# Side-chain recognition at a bacterial cupin domain

A tyrosine set among the hydrophobic side chains of a β-sheet marks the site on this target, a bacterial cupin domain-containing protein. A 94-residue minibinder was modelled against it. All structures were computed, and every change in binding reflects how a prediction rated the interface, with nothing measured.

Target: MISRKVVSGEREMLVQVYLKKGAMIPKHAHESEQMTYVLQGRVKFLVAGDEVLVSEGEVLVIPSGVEHQAEVLDDTFEIDFFSPARHDWLGAKLTRDDSNETATT

Starting binder: VRRARLFRIDPSLDADGDLVLRARLINEPPPPDPHVLEFFFRSEDTLVLRIRKEDGEETYAEIEVKPADPETARELAEALLERLRERARERRRR

Predicted structure:
């Protein structure tokens, strides 16, 4: 289960994300630069072919356009920042909880 | 194509009780300079997440959000900051 709370402005997006152990984020890329702060849990990213383990208390900075995918290794709480806002998320402005089953980060 | 960078964040409280978030780059060879993570309101409705060199002006990454619903954004940010302050209290200040 993946649960999100999305807060967006005109050009930027902040997302609060809860991820269940075993959740998979499929390979993708986006224009947005991404900063992911894992506050609890553990997520294994594959970023442009490099394996990066992001644990509690760590911030991953993914540059614009870089392919990545993720596997959630423990139940995880993270805050994601995107600039510019993800164009593929309809209703991101003023959106509260959004229980989309497929998450991209 | 730039590589992803991974920072370890070590929260602490300074002498005035203010939250300090030291950041260390950990997925590359030792970096030349220490960094800090800043997460703060620049104004009542502007929230900033920034990683910069601790003793310089160089910013590694910065995202500024001006949310359409600032009250919701503030509630989320304040909860995050309180969580980080709790982590800082659990660590010995040395």

Each trial mutated the best binder so far, called the template. Mutated residues are the binder's, and the partners they touch are the target's.

Trial 1. The variant carried lysine in place of Arg3, methionine in place of Ala4, tyrosine in place of Arg8 and tyrosine in place of Leu49. The arginines had formed salt bridges with Asp50 and Glu58, respectively; Ala4 had touched Val47 and Ile62, and Leu49 had touched Met35 and Phe81. It ranked lower. Met4 reached Val47, Val52 and Leu60, and Tyr49 kept the leucine's partners, but both salt bridges vanished, which may have outweighed any added packing.

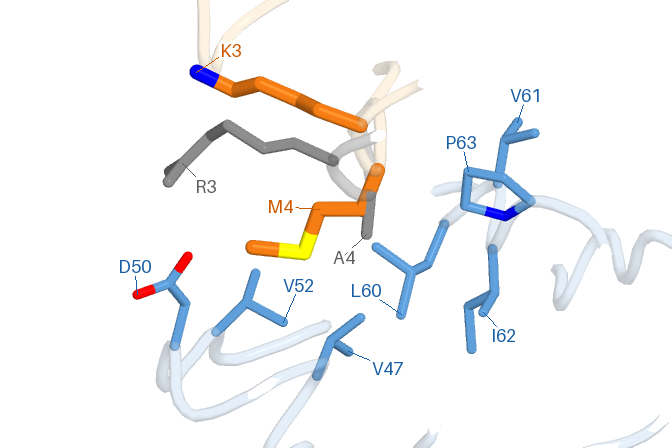
Methionine in place of Ala4 and lysine in place of Arg3 near target Val47, Asp50 and Leu60, with old side chains gray, new ones orange and target residues blue. Each close-up shows one of several predicted models, with close polar atoms joined by dashes; the text goes by what most predictions agree on, which may be fewer bonds.

Trial 2. Aspartate went in place of Arg8, phenylalanine in place of both Ile51 and Ile63, and isoleucine in place of Leu80. Arg8 had paired with Glu58, both original isoleucines had met Met35, and Leu80 had covered Leu39 and Ile79. The set was predicted to destabilize the complex greatly, and no reliable pose emerged. Repulsion from Glu58 and crowding around Met35 were plausible causes.

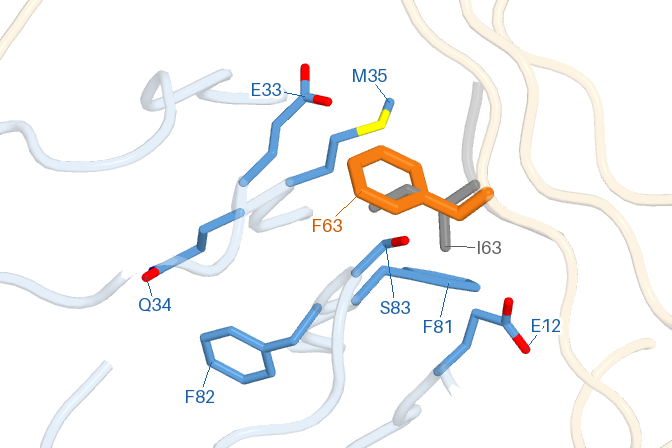
Phenylalanine in place of Ile63, overlaid on the earlier pose, near target Met35, Phe81 and Ser83.

Trial 3. Glutamate was tried in place of both Ala4 and Leu37, with methionine in place of Phe39. These residues had rested on Val47 and Ile62, Tyr37, and Phe81, respectively. Predicted affinity was far lower, and the binder could not be placed with confidence. Burying carboxylates against nonpolar surface was probably costly.

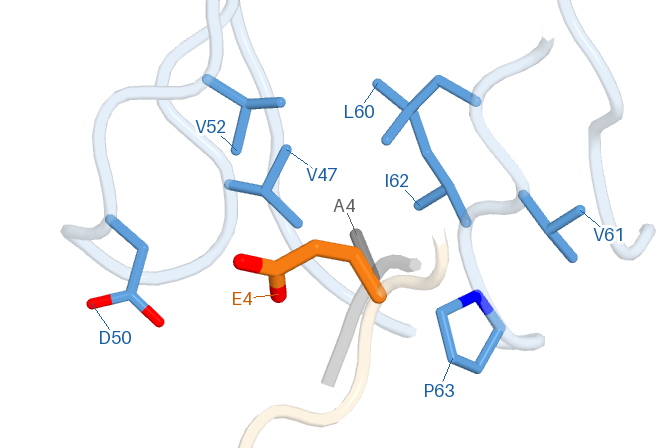
Glutamate in place of Ala4, near target Val47, Asp50 and Ile62.

Trial 4. The mutations were glycine in place of Glu64, lysine in place of Ala68 and isoleucine in place of Leu76. Glu64 had grazed Glu12, Ala68 had made a backbone hydrogen bond with Ser8, and helical Leu76 had touched Leu14 and Gln16. Superior by the score, this variant became the template. Ile76 added Lys5 to its partners, and the backbone bond survived. Broader helix packing or removal of an acid near Glu12 may have helped.

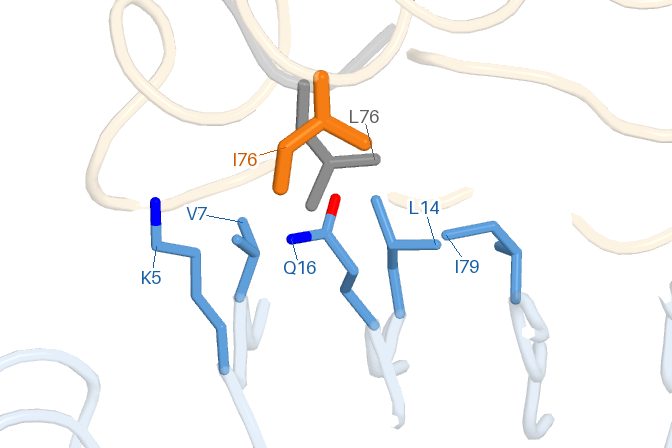
Isoleucine in place of Leu76, near target Lys5, Leu14 and Gln16.

Trial 5. Proline stood in place of Arg2, leucine in place of Ile9, methionine in place of Leu49 and phenylalanine in place of Pro67. Arg2 had touched Pro63 and hydrogen-bonded to the Ser64 backbone; Ile9 had met Tyr37, Gly57 and Val59; Leu49 had met Met35 and Phe81; Pro67 had skimmed Val7 through Gly9. The combination was predicted to be strongly deleterious. Leu9 and Met49 kept their partners and Phe67 reached Val7, but the Ser64 bond disappeared. Binder Leu37 also left Tyr37, and binder Phe39 and Leu47 left Phe81, suggesting a disturbed hydrophobic core.

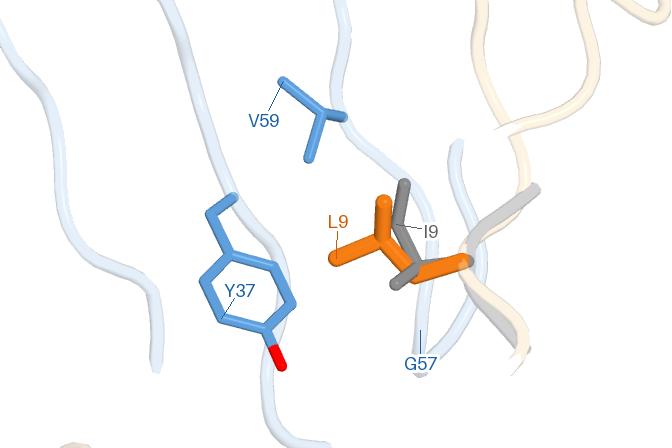
Leucine in place of Ile9, near target Tyr37, Gly57 and Val59.

Trial 6. This trial combined aspartate in place of Arg22, arginine in place of Lys66, phenylalanine in place of Pro67 and isoleucine in place of Leu80. Arg22 had lacked a lasting partner, Lys66 and Pro67 had brushed the region around Gly9, and Leu80 had covered Leu39 and Ile79. Predicted affinity was higher, and all four mutations entered the template. Phe67 lay against Val7 and Leu14, while Ile80 kept the leucine's partners. The added aromatic packing may have compensated for binder Lys68 losing its backbone bond to Ser8, though no mutation was isolated.

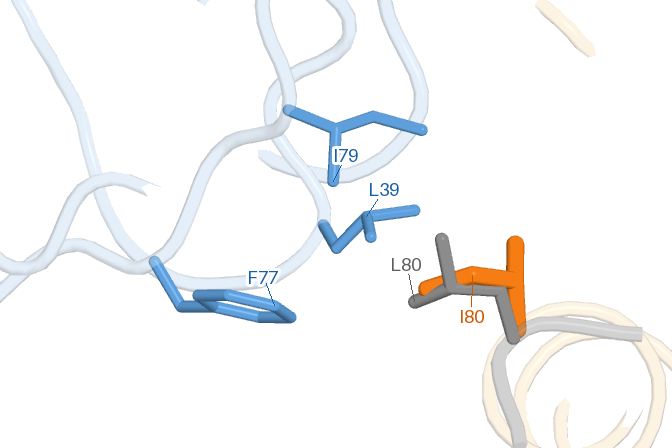
Isoleucine in place of Leu80, near target Leu39, Phe77 and Ile79.

Trial 7. Proline was tested alone in place of Arg2, a loop residue touching Pro63. The mutation was predicted to stabilize the complex and was carried forward. Pro2 kept that contact, and binder Phe7 regained Val61, although binder Ile76 lost Val7. Proline may have stiffened the approach to the binder's first strand. The result shifted suspicion in trial 5 toward positions 9 and 49.

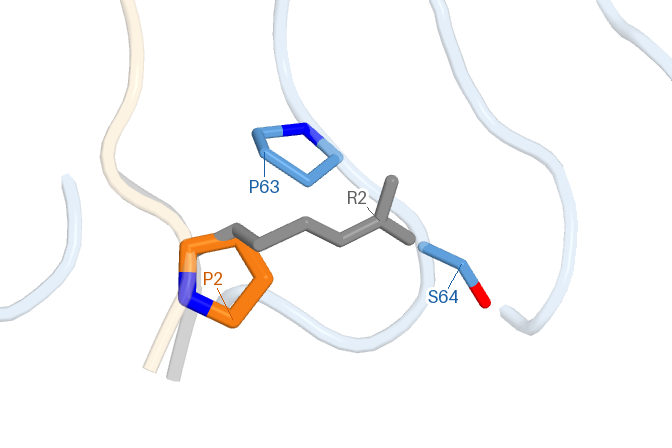
Proline in place of Arg2, near target Pro63 and Ser64.

Trial 8. The binder received valine in place of Leu47, glutamate in place of Ala61, lysine in place of Phe67 and histidine in place of Arg87. Leu47 had touched Phe81, Ala61 had faced Met35 and Val61, Phe67 had spanned Val7 to Gly9 and Leu14, and Arg87 had bonded to Glu56 and the Leu39 backbone. It ranked far lower, and the pose shifted. Val47 and Lys67 made no lasting contact, Glu61 paired with Arg11 but approached the like-charged Glu12, and His87 exchanged the salt bridge for a hydrogen bond. The new polar contacts apparently could not replace the lost packing.

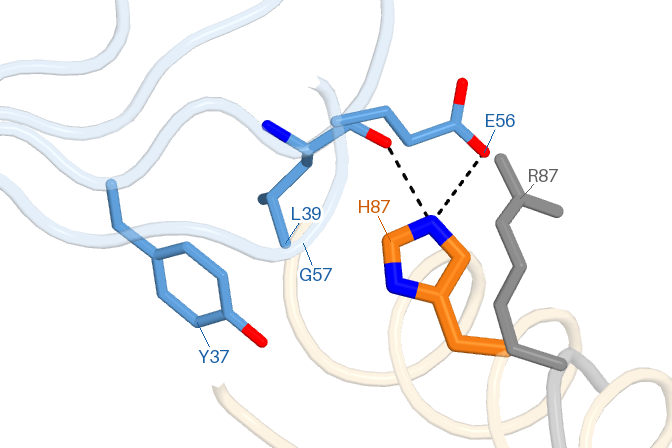
Histidine in place of Arg87, near target Leu39 and Glu56.

Trial 9. Leucine in place of Ile9 was joined by glutamate in place of Thr72 and histidine in place of Arg83. Ile9 had occupied its site by Tyr37, Thr72 had touched Val7, and Arg83 had lain along Phe77. The variant was markedly inferior by the score. Leu9 kept its partners, Glu72 formed a salt bridge with Lys5, and His83 moved to Leu39. Binder Leu37 again lost Tyr37, while Phe67 lost Leu14 and Ile80 lost Leu39, so looser packing was a possible cause.

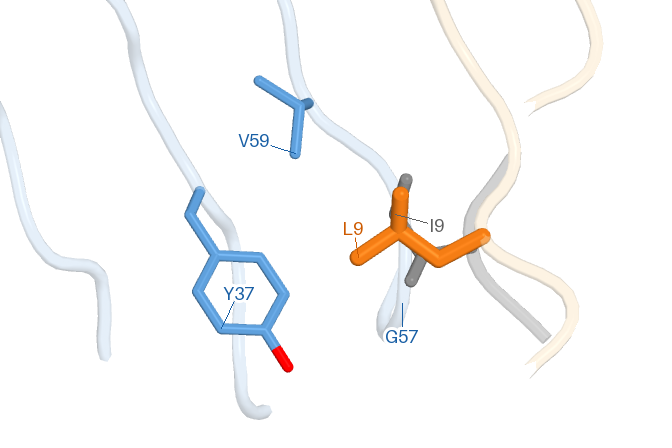
Leucine in place of Ile9, beside target Tyr37, Gly57 and Val59.

Trial 10. The sole mutation was valine in place of Arg50, a strand residue that had only grazed Met35. It was predicted to be deleterious. Val50 had no steady partner, and so small a change in contacts did not explain the result.

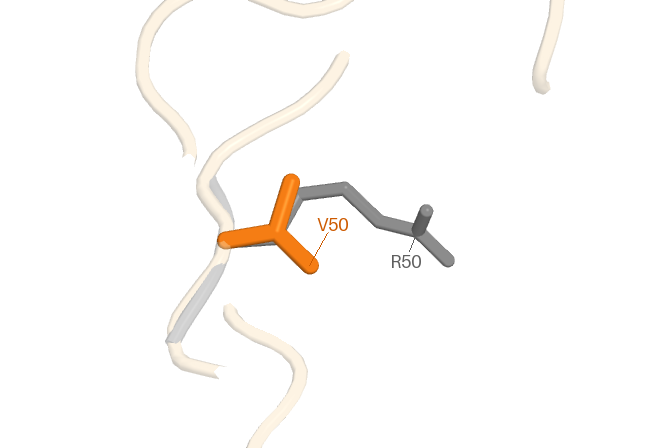
Valine in place of Arg50, with no target residue close enough to be drawn.

Trial 11. Lysine was put in place of Arg5, aspartate in place of Leu6, tyrosine in place of Leu47 and isoleucine in place of Phe67. Arg5 had paired backbones with Val61, and Leu6 had nestled among Val52, Val54, Glu58 and Leu60. Leu47 had met Phe81, and Phe67 the patch around Val7. Predicted affinity was much lower, with no dependable pose. Aspartate was a likely culprit, bringing charge to a mostly nonpolar patch beside an acid.

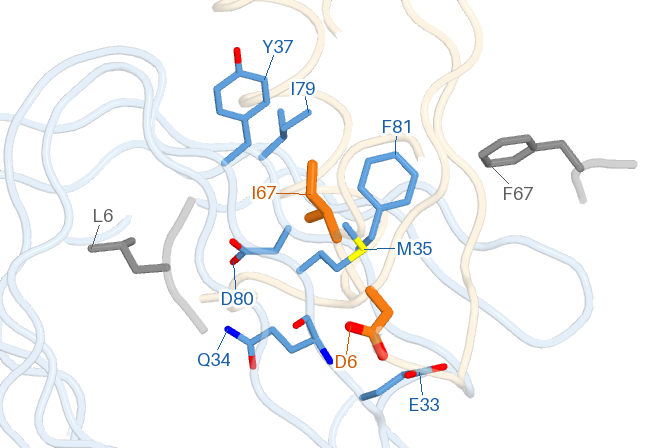
Aspartate in place of Leu6 and isoleucine in place of Phe67, overlaid on the earlier pose, with target Met35, Tyr37 and Phe81.

Trial 12. Leucine in place of Ile9 accompanied arginine in place of Glu28 and histidine in place of Arg83. Ile9 had met Tyr37, Gly57 and Val59, Arg83 had met Phe77, and Glu28 had lacked a steady partner. The design ranked far lower and yielded no trustworthy pose. Sharing both Leu9 and His83 with trial 9, it could not separate their effects.

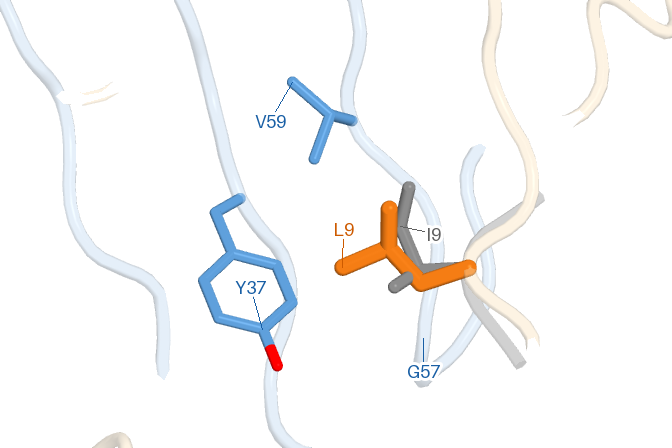
Leucine in place of Ile9, shown with target Tyr37, Gly57 and Val59.

Trial 13. Leucine in place of Ile9 came with valine in place of Ile26 and asparagine in place of Leu49. Ile9 had lain by Tyr37, Ile26 against Glu58, and Leu49 against Met35 and Phe81. These mutations were predicted to destabilize the complex severely. Leu9 retained its contacts, Val26 lost Glu58, and Asn49 hydrogen-bonded to Tyr37, perhaps too little return for burying an amide. Every Leu9 variant had fared badly, hinting that the strand preferred β-branched isoleucine, although leucine was never tested alone.

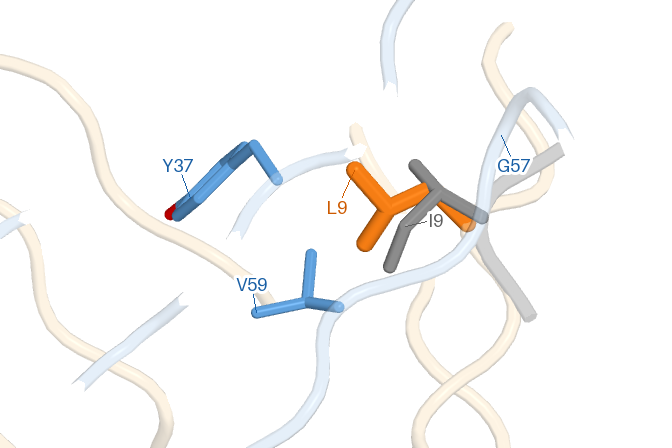
Leucine in place of Ile9, next to target Tyr37, Gly57 and Val59.

Trial 14. Phenylalanine was placed alone in place of Ile80, which had covered Leu39 and Ile79. The variant was inferior by the score. The ring kept those partners and also reached Tyr37, suggesting that an aliphatic side chain fitted this space better despite touching less.

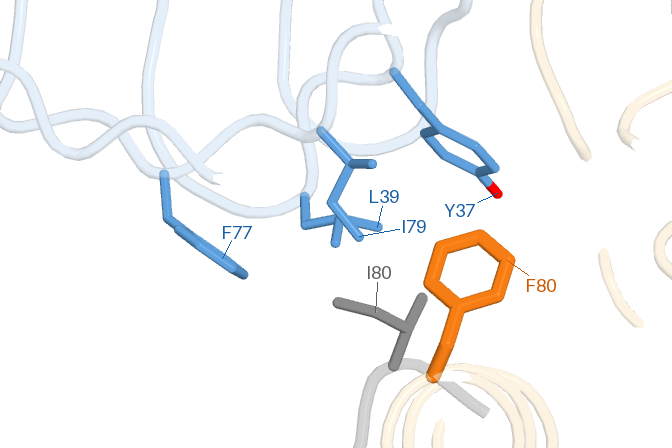
Phenylalanine in place of Ile80, near target Tyr37, Leu39 and Ile79.

Trial 15. This variant had valine in place of Leu6, leucine in place of Ile26 and lysine in place of Leu47. The originals had touched the Val52 and Leu60 patch, Glu58, and Phe81, respectively. The set was predicted to be highly deleterious, and the binder's position became uncertain. Valine may have underfilled its patch, while lysine put a charge where Phe81 had met hydrocarbon.

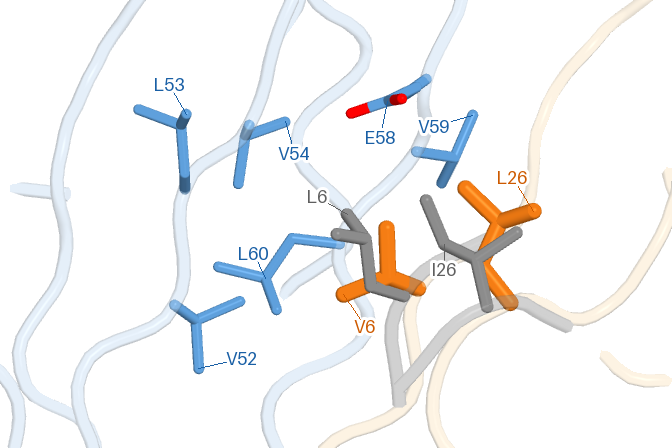
Valine in place of Leu6 and leucine in place of Ile26, near target Val52, Glu58 and Leu60.

Trial 16. Isoleucine went in place of Leu6, proline in place of Phe7 and tyrosine in place of Lys68. Leu6 had filled the patch by Leu60, Phe7 had touched Val61 and paired backbones with Val59, and Lys68 had brushed Glu10. It ranked much lower, without a credible pose. Proline lacks an amide hydrogen and probably disrupted the strand pairing.

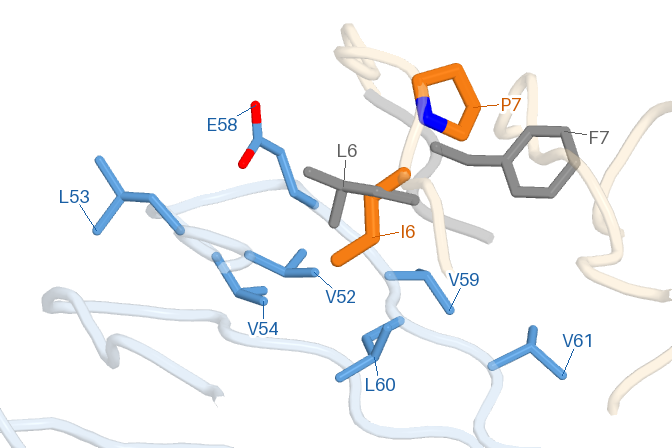
Isoleucine in place of Leu6 and proline in place of Phe7, near target Val52, Val59, Leu60 and Val61.

The best design was that of trial 7, which also carried the mutations of trials 4 and 6. It ranked far higher than the starting binder, and its interface was predicted with confidence.

Final binder: VPRARLFRIDPSLDADGDLVLDARLINEPPPPDPHVLEFFFRSEDTLVLRIRKEDGEETYAEIGVRFKDPETAREIAEAILERLRERARERRRR

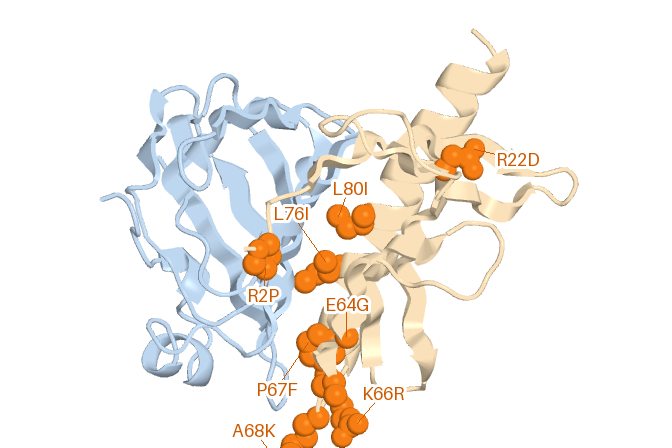
The final complex, with the target pale blue, the binder pale orange and side chains differing from the start as orange spheres.

The predictions favor a binder that extends the target's sheet, with the backbones of binder residues 5, 7 and 9 bonding to target Val61, Val59 and Gly57. Along that strand they favor leucine at 6 and isoleucine at 9, with proline in the preceding loop at 2. The target's Met35, Tyr37 and Phe81 suit nonpolar side chains at binder positions 37, 39, 47, 49, 51, 61 and 63. The best model also places Phe67 over target Val7 and Leu14, isoleucines at helix positions 76 and 80, and arginines at 3, 8 and 87 opposite target Asp50, Glu58 and Glu56.

The predictions disfavor charged or polar groups in the hydrophobic patches, loss of the rim salt bridges and proline within the pairing strand, though these inferences rest on combined mutations. Only phenylalanine at 80 and valine at 50 were shown individually to lower predicted affinity.